The target is a cytochrome P460 domain-containing protein from Geobacteraceae, possibly just one domain of it.

Target sequence: MKKAVSILTIATLCGAAGAAYAAEQGSLPRNYEKWEKSKARIITDKKSMFYGIHYIYVNKKAMPTYKNGGANYPAGSRFVAVNYSIKEEGGKQVPGKKTMIVVMQRDKKQPETGGWRFVGFTPDGKPSGLDGKRDCFGCHEKDAKERGFVLSRYADFK

The site combines a loop carrying K46, K47, M49 and F50, a strand carrying T99 and M100, and another loop around S128. It offers greasy side chains, charged ones and exposed backbone. The binder, a helical miniprotein of 93 residues, meets it with its second and third helices.

Starting binder sequence: SEDADEGASPDERAEHRQLRRDAREAQALYDRLERRAKKFPELKPVMEKLQALVAKARSKDPPPLRDVQHATMFLHMFDARLRQEEEALAKKQ

Folding the sequences together gives this model.
């Protein structure tokens, strides 16, 4: 029963059915926390589904293109965005709990999302059902087409 | 739909049953969050978006896996946010 069932909690996707689903979605890079990490970026629009504080991690493959403001990212380029709730302490907005992780992976076989695959994860690294075309790419296309669809800028990274 | 269970393997039928449970649980979570969020009328636009996500997840039988996961993810994100709003309100009182 539990091995055959689809999961209300993403955690049970680690069974036989969950392993197949995770393979289809891609996986969270195990060492992304060692990559270069941005300063905090805060989304304070209370009407936004992405309200929160987030950080961007950029891997070694992506960094040269990212630093130069280029558009032609090589294969193996990856960005990881980690979102946190907002907590107020001493009049400052600081990160609360982790709420979501999104991987943006170079995949030239995904022309509908600009040659990038977007994969969402729960805070504990399980697949979350985020859809790159539905949830992510519209903003990337609108605001970052000239930078290879990468929204963040290296000038704002540190 | 009954068509999705017709001819399905035992494992597939079990997955369909789990998807139906997961979608009902997403609805239940939404209902609890809606009641708690009434103290924060500025969050109503987010609650409307969450309602639409849950409704989409429940619009088909079996509920599509990605739609259930999608709604569930944002429900949990909002739950974390709502707890922070509730804590902030409690400190002011």
């Amino acid at each position: 029963m539990k091995k055959a069932v689809s999961i209300l909690t993403i955690a049970t996707l680690c069974g036989a059915a969950g392993a197949a689903y995770a393979a289809e979605q891609g996986s969270l890079p195990r060492n992304y926390e060692k990559w270069e990490k941005s300063k905090a970026r805060i989304i304070t629009d209370k009407k936004s589904m992405f309200y929160g504080i987030h950080y961007i991690y950029v891997n070694k493959k992506a960094m040269p293109t990212y630093k130069n403001g280029g558009a032609n990212y090589p294969a193996g380029s990856r960005f990881v965005a980690v979102n946190y709730s907002i907590k107020e302490e001493g009049g400052k907005q600081v990160p609360g709990k982790k709420t979501m992780i999104v991987v943006m992976q170079r995949d030239k076989k995904q022309p509908e999302t600009g040659g990038w695959r977007f994969v969402g994860f729960t805070p504990d690294g399980k697949p979350s059902g985020l859809d790159g075309k539905r949830d992510c790419f519209g903003c990337h296309e609108k605001d970052a087409k000239e930078r290879g669809f990468v929204l963040s800028r290296y000038a704002d990274f540190k | 739909s009954e068509d999705a269970d017709e001819g399905a393997s035992p494992d597939e039928r079990a997955e369909h049953r789990q998807l139906r449970r997961d979608a009902r649980e997403a609805q239940a979570l939404y209902d609890r969050l809606e009641r708690r969020a009434k103290k924060f009328p500025e969050l109503k636009p987010v609650m409307e978006k969450l309602q639409a996500l849950v409704a989409k997840a429940r619009s088909k039988d079996p509920p599509p896996l990605r739609d259930v996961q999608h709604a569930t993810m944002f429900l949990h994100m909002f739950d974390a946010r709502l707890r922070q709003e509730e804590e902030a309100l409690a400190k002011k009182q």

All structures and outcomes here come from a structural model, so they are plausible predictions that no experiment has checked. Each edit is made to the baseline, meaning the best binder so far.

What happens with L65A, which trims a third-helix leucine that has no lasting contact with the target? The mutant ranks about the same, and the baseline stays. Alanine is no more engaged than leucine was, and a new hydrogen bond from binder Q84 to the target's I86 backbone brings no evident benefit.

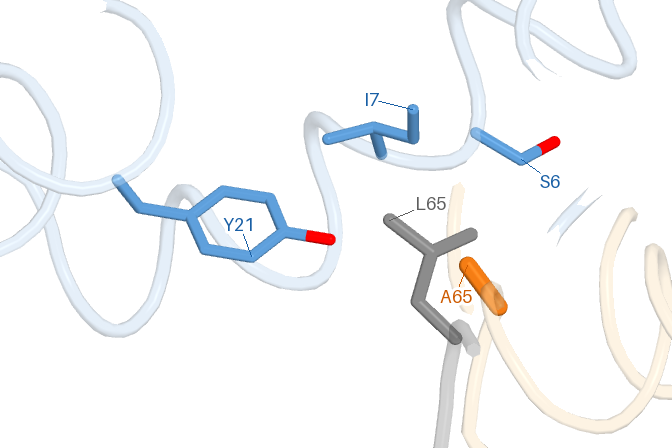
L65A near target S6, I7 and Y21, with the old side chain gray, the new one orange and target residues blue. Dashes in these pictures mark polar contacts in a single prediction; the text follows the consensus of the predictions, so the two can differ.

How about R83E, reversing the charge of another third-helix residue without a regular partner? Predicted affinity increases, and R83E joins the baseline. The glutamate forms a salt bridge with target K97, so the gain probably comes from facing that lysine with an opposite charge.

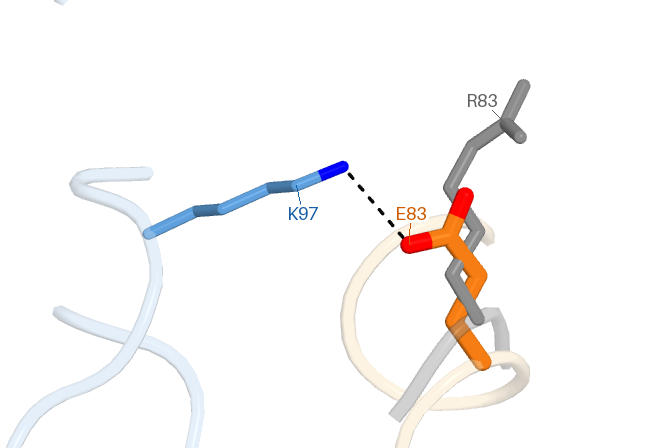
R83E beside target K97.

On the second helix, binder K49 hydrogen-bonds to the backbone of target K47 and rests against target M49. What does K49N do? The calculation shows no real preference, so lysine stays. Asparagine keeps the M49 contact but drops the hydrogen bond, and binder R66 loses its salt bridge to target D131. Neither bond seems decisive.

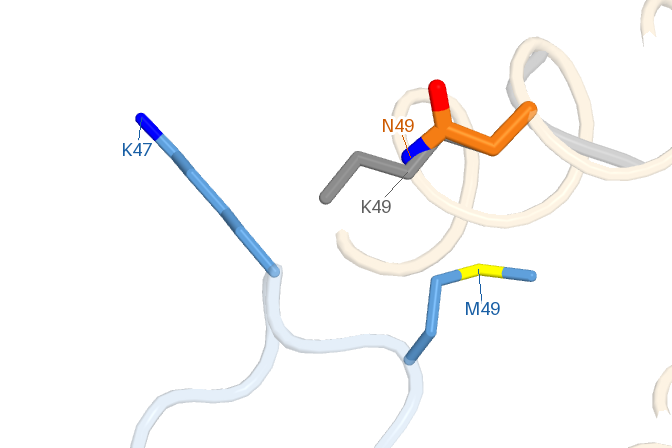
K49N with target K47 and M49, the old binder overlaid on the new pose.

Nearby, binder P45 lies against target K47. How does P45G fare? It ranks worse and is set aside. Glycine loses that contact, and binder H70 loses a hydrogen bond to target R134, although binder R66 and Q69 gain contacts with target E24 and Y21. Proline's ring may supply both packing surface and rigidity that glycine lacks.

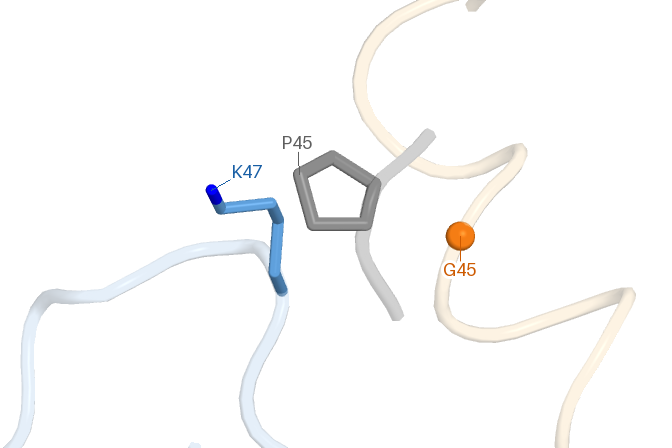
P45G beside target K47.

What follows from Q69A, shortening a third-helix glutamine that leans on target S128? The modelled interaction gets weaker, so glutamine remains. Alanine only grazes target Y21, S128 and G129, and the binder shifts. Its R66 loses contact with target G129 and the L130 backbone, while its H70 loses a backbone hydrogen bond to S128. Glutamine likely helps seat the helix along this loop.

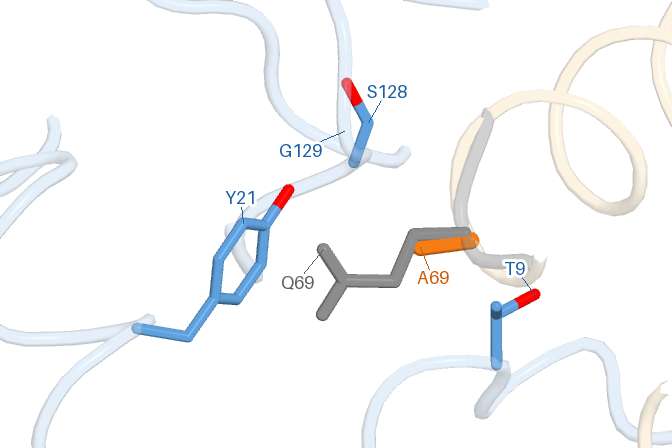
Q69A with target T9, Y21, S128 and G129, the old binder overlaid on the new pose.

Farther along that helix, Q84 touches target I86. Does Q84N, the same amide on a shorter stem, matter? The calculation favors it, and it is carried forward. Asparagine hydrogen-bonds to target S85 and the I86 backbone and nestles against I86 and K87, while binder K91 gains a hydrogen bond to the target's E88 backbone. A shorter side chain may fit this strand more easily, though the new bonds need not be the cause.

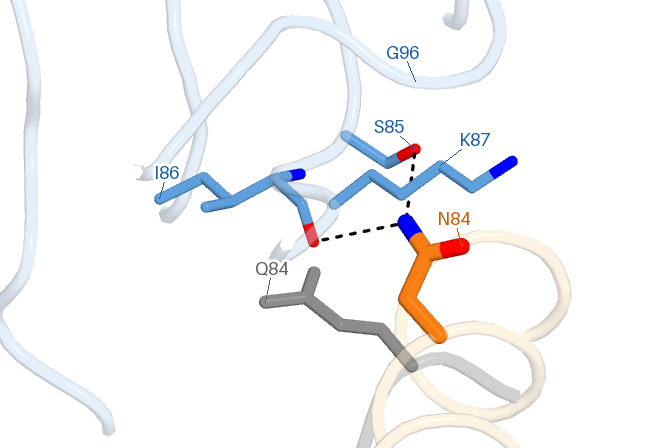
Q84N with target S85, I86, K87 and G96.

What if V46E puts an acid where a second-helix valine contacts target K47? This mutant is far less likely to bind, by the model, and is dropped. No reliable binding arrangement emerges, so its contacts are unknown. Despite the nearby target lysines, the spot may need a compact nonpolar group, since burying a charge is costly.

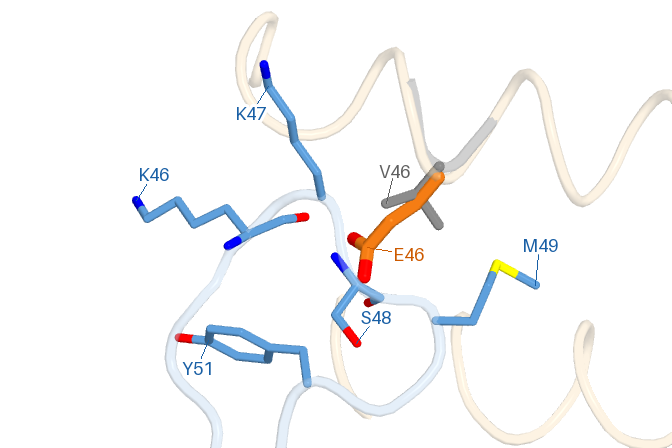
V46E placed on the earlier design's pose, with target K46, K47, S48, M49 and Y51.

Binder M73, on the third helix, presses against target M100, S128 and L130. Where does M73A land? It ranks better and becomes the baseline. Alanine retains only the S128 contact, binder F74 now reaches target M100, and binder H70 stops packing against target D135. Removing bulk plausibly lets the helix settle more comfortably.

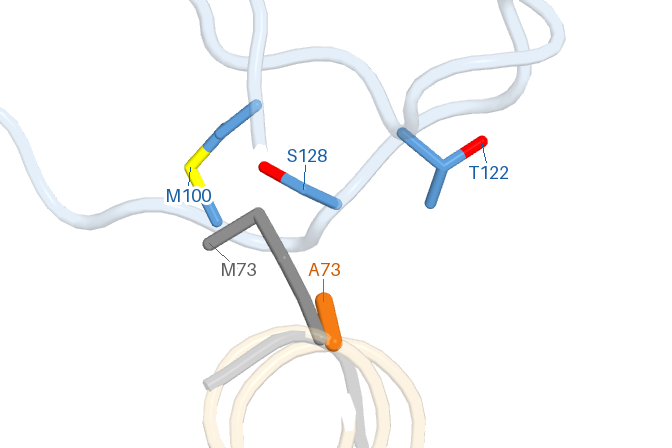
M73A with target M100, T122 and S128, the old binder overlaid on the new pose.

Does anything change with E87Q, neutralizing a third-helix glutamate that just brushes target K87? Predicted affinity holds about level, and the edit is not kept. Glutamine finds no lasting partner, suggesting that the glancing contact contributed little.

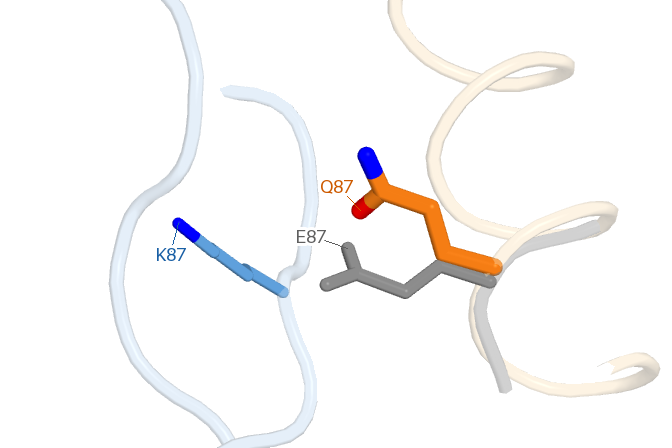
Binder edit E87Q beside target K87.

And V46D, which swaps the valine against target K47 for a short acid? The calculation strongly disfavors it, and valine stays. As with glutamate, the model cannot place the binder with confidence. Both acids fare badly, which points toward charge or lost nonpolar packing more than length.

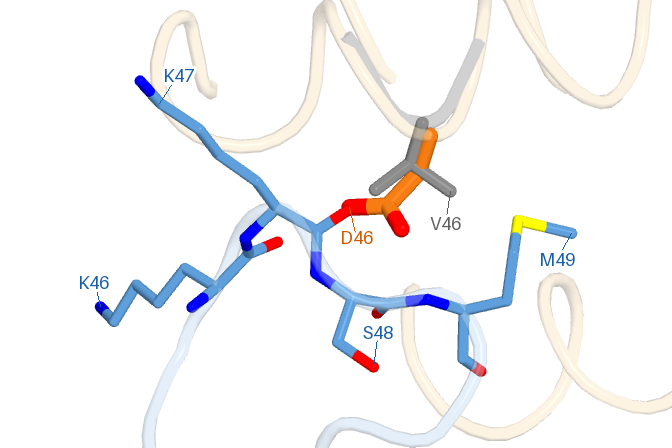
V46D placed on the earlier design's pose, with target K46, K47, S48 and M49.

What about S9V, at a binder loop serine with no persistent target contact? The ranking hardly moves, leaving the baseline intact. Valine also stays unengaged, so its extra greasy surface apparently has nothing to pair with.

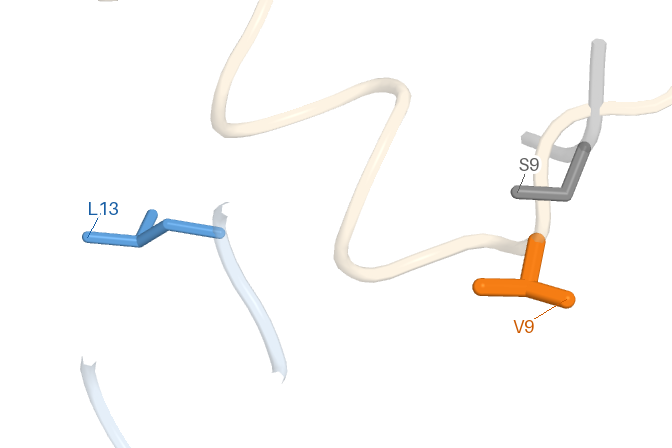
S9V shown with target L13.

Binder A73 sits against target S128. How does the model respond to the longer, polar side chain of A73Q? Predicted affinity decreases sharply, and alanine is retained. Glutamine hydrogen-bonds to the target's T99 backbone and contacts M100, T122 and S128. These added contacts probably cannot repay the cost of squeezing a large side chain into a tight space.

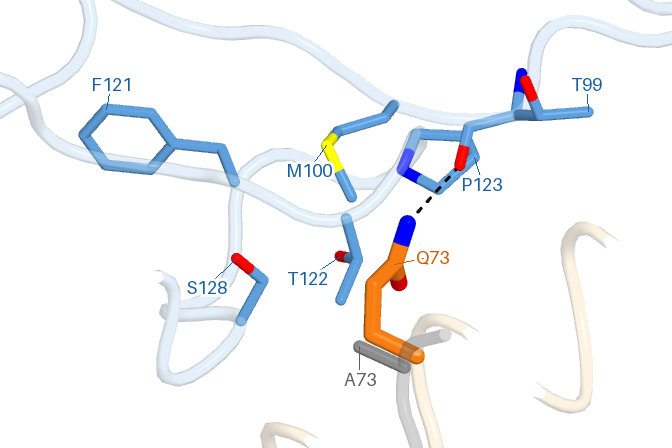
A73Q with target T99, M100, F121, T122, P123 and S128.

On the third helix, H70 shares a backbone hydrogen bond with target S128, lies against G129 and hydrogen-bonds to D135. What comes of H70K? The modelled interaction is about as strong as before, and histidine stays. Lysine preserves the S128 and G129 contacts and forms a salt bridge with D135, while binder Q69 loses its packing against target Y21. Either side chain seems an adequate partner for the aspartate.

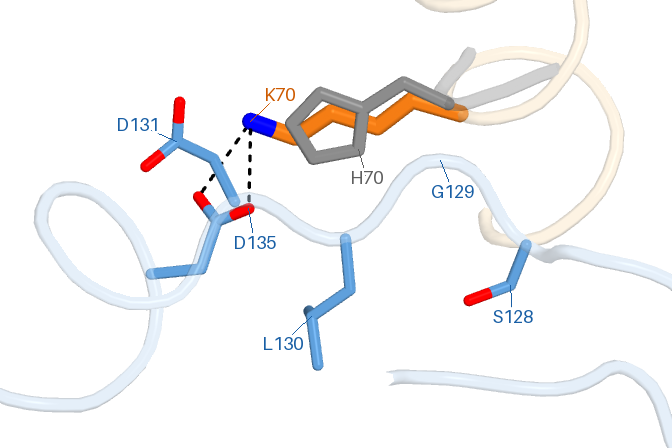
H70K with target S128, G129, L130, D131 and D135.

Binder N84 hydrogen-bonds to target S85 and the I86 backbone, and touches I86 and K87. What is the effect of N84A? The mutant ranks roughly level with the baseline, which keeps asparagine. Alanine merely skims I86, and binder V46 gains contact with target M49. The hydrogen bonds thus look dispensable, and the earlier gain may owe more to removing glutamine's length.

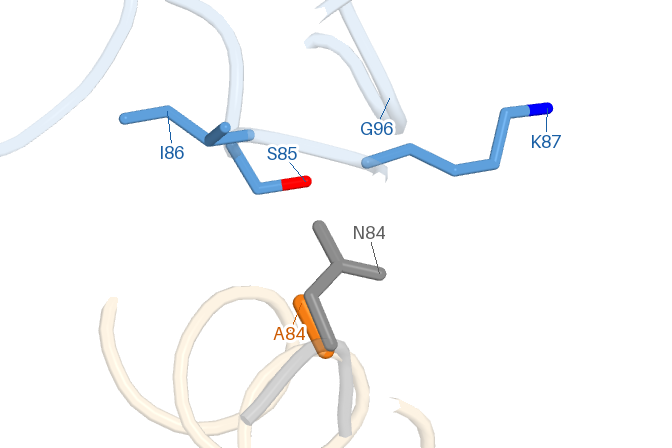
N84A with target S85, I86, K87 and G96.

From the third helix, M77 reaches target M49, F50, T99 and M100. How does M77I, another nonpolar residue, compare? It ranks far worse and is discarded. Isoleucine keeps T99 and M100 but misses M49 and F50. Elsewhere, binder K91 loses its bond to target E88, and binder Q69 picks up target P127. Methionine's long, flexible chain likely spans a patch that a shorter, branched one cannot.

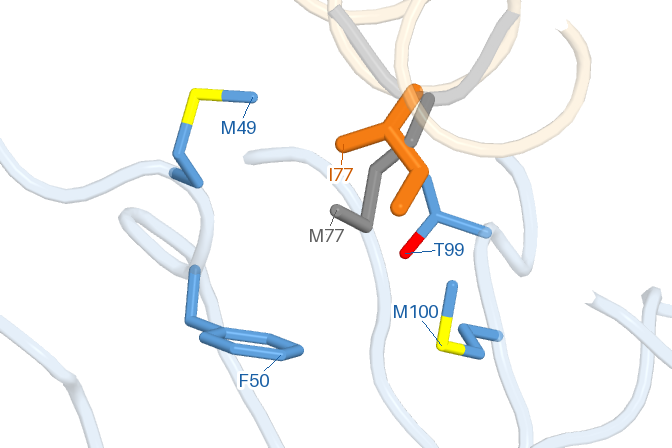
M77I with target M49, F50, T99 and M100.

What does A73L bring, replacing the alanine against target S128 with a larger hydrocarbon? The modelled interaction gets much weaker, so the baseline stands. Leucine contacts target M100, T122 and S128, and binder K91 loses its bond to target E88. Methionine, glutamine and leucine all trail alanine here, which implicates size more than polarity.

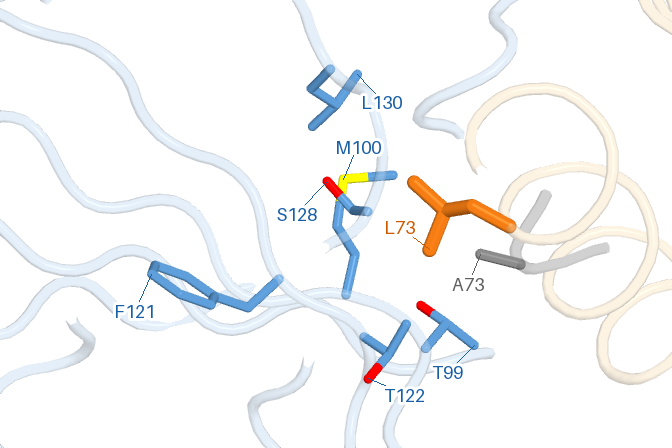
A73L with target T99, M100, F121, T122, S128 and L130.

On the binder's first helix, E12 makes faint contact with target L13. Does E12D make a difference? By the model, binding is about as likely as before, and the edit is left out. Aspartate has no consistent target contact, as might be expected at the fringe of the interface.

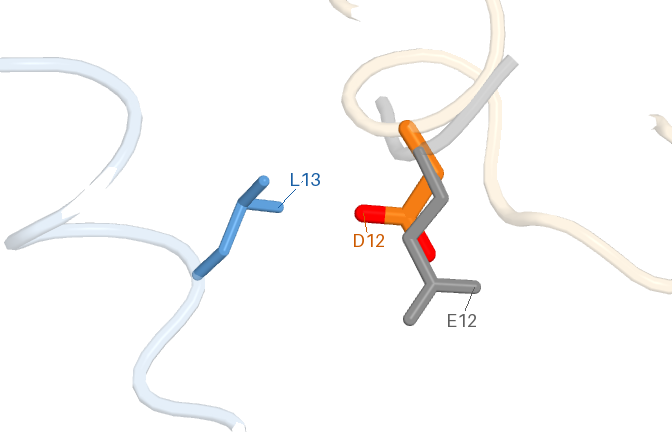
E12D shown with target L13.

The best design overall carries R83E, Q84N and M73A. It ranks far better than the start, and its interface is predicted with confidence.

Final binder sequence: SEDADEGASPDERAEHRQLRRDAREAQALYDRLERRAKKFPELKPVMEKLQALVAKARSKDPPPLRDVQHATAFLHMFDARLENEEEALAKKQ

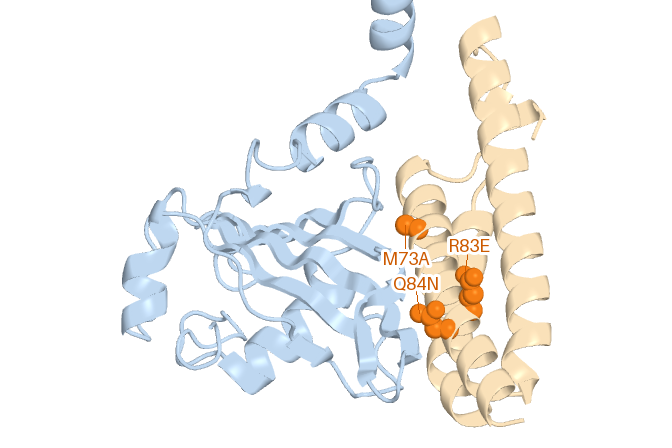
The final complex, with the target pale blue, the binder pale orange and side chains that differ from the start as orange spheres.

The predictions favor a binder with a closely fitted nonpolar center. A flexible methionine at 77, alongside F74, covers target M49, F50 and M100, while a small residue at 73 sits against target S128. On one flank, binder P45 and V46 give compact packing against target K47. On the other, binder Q69 appears to steady R66 and H70 along the target's S128 loop, with lysine also tolerated at 70. Farther along the binder, the model prefers an acid at 83 facing target K97, and something shorter than glutamine at 84.

The calculation argues against acids at binder position 46, bulk at 73, isoleucine at 77, and stripping the side chains from 45 or 69. It is largely indifferent to the edits at 9, 12, 49, 65 and 87. For this target, predicted affinity follows how well a side chain fits its space more than how many neighbors it touches.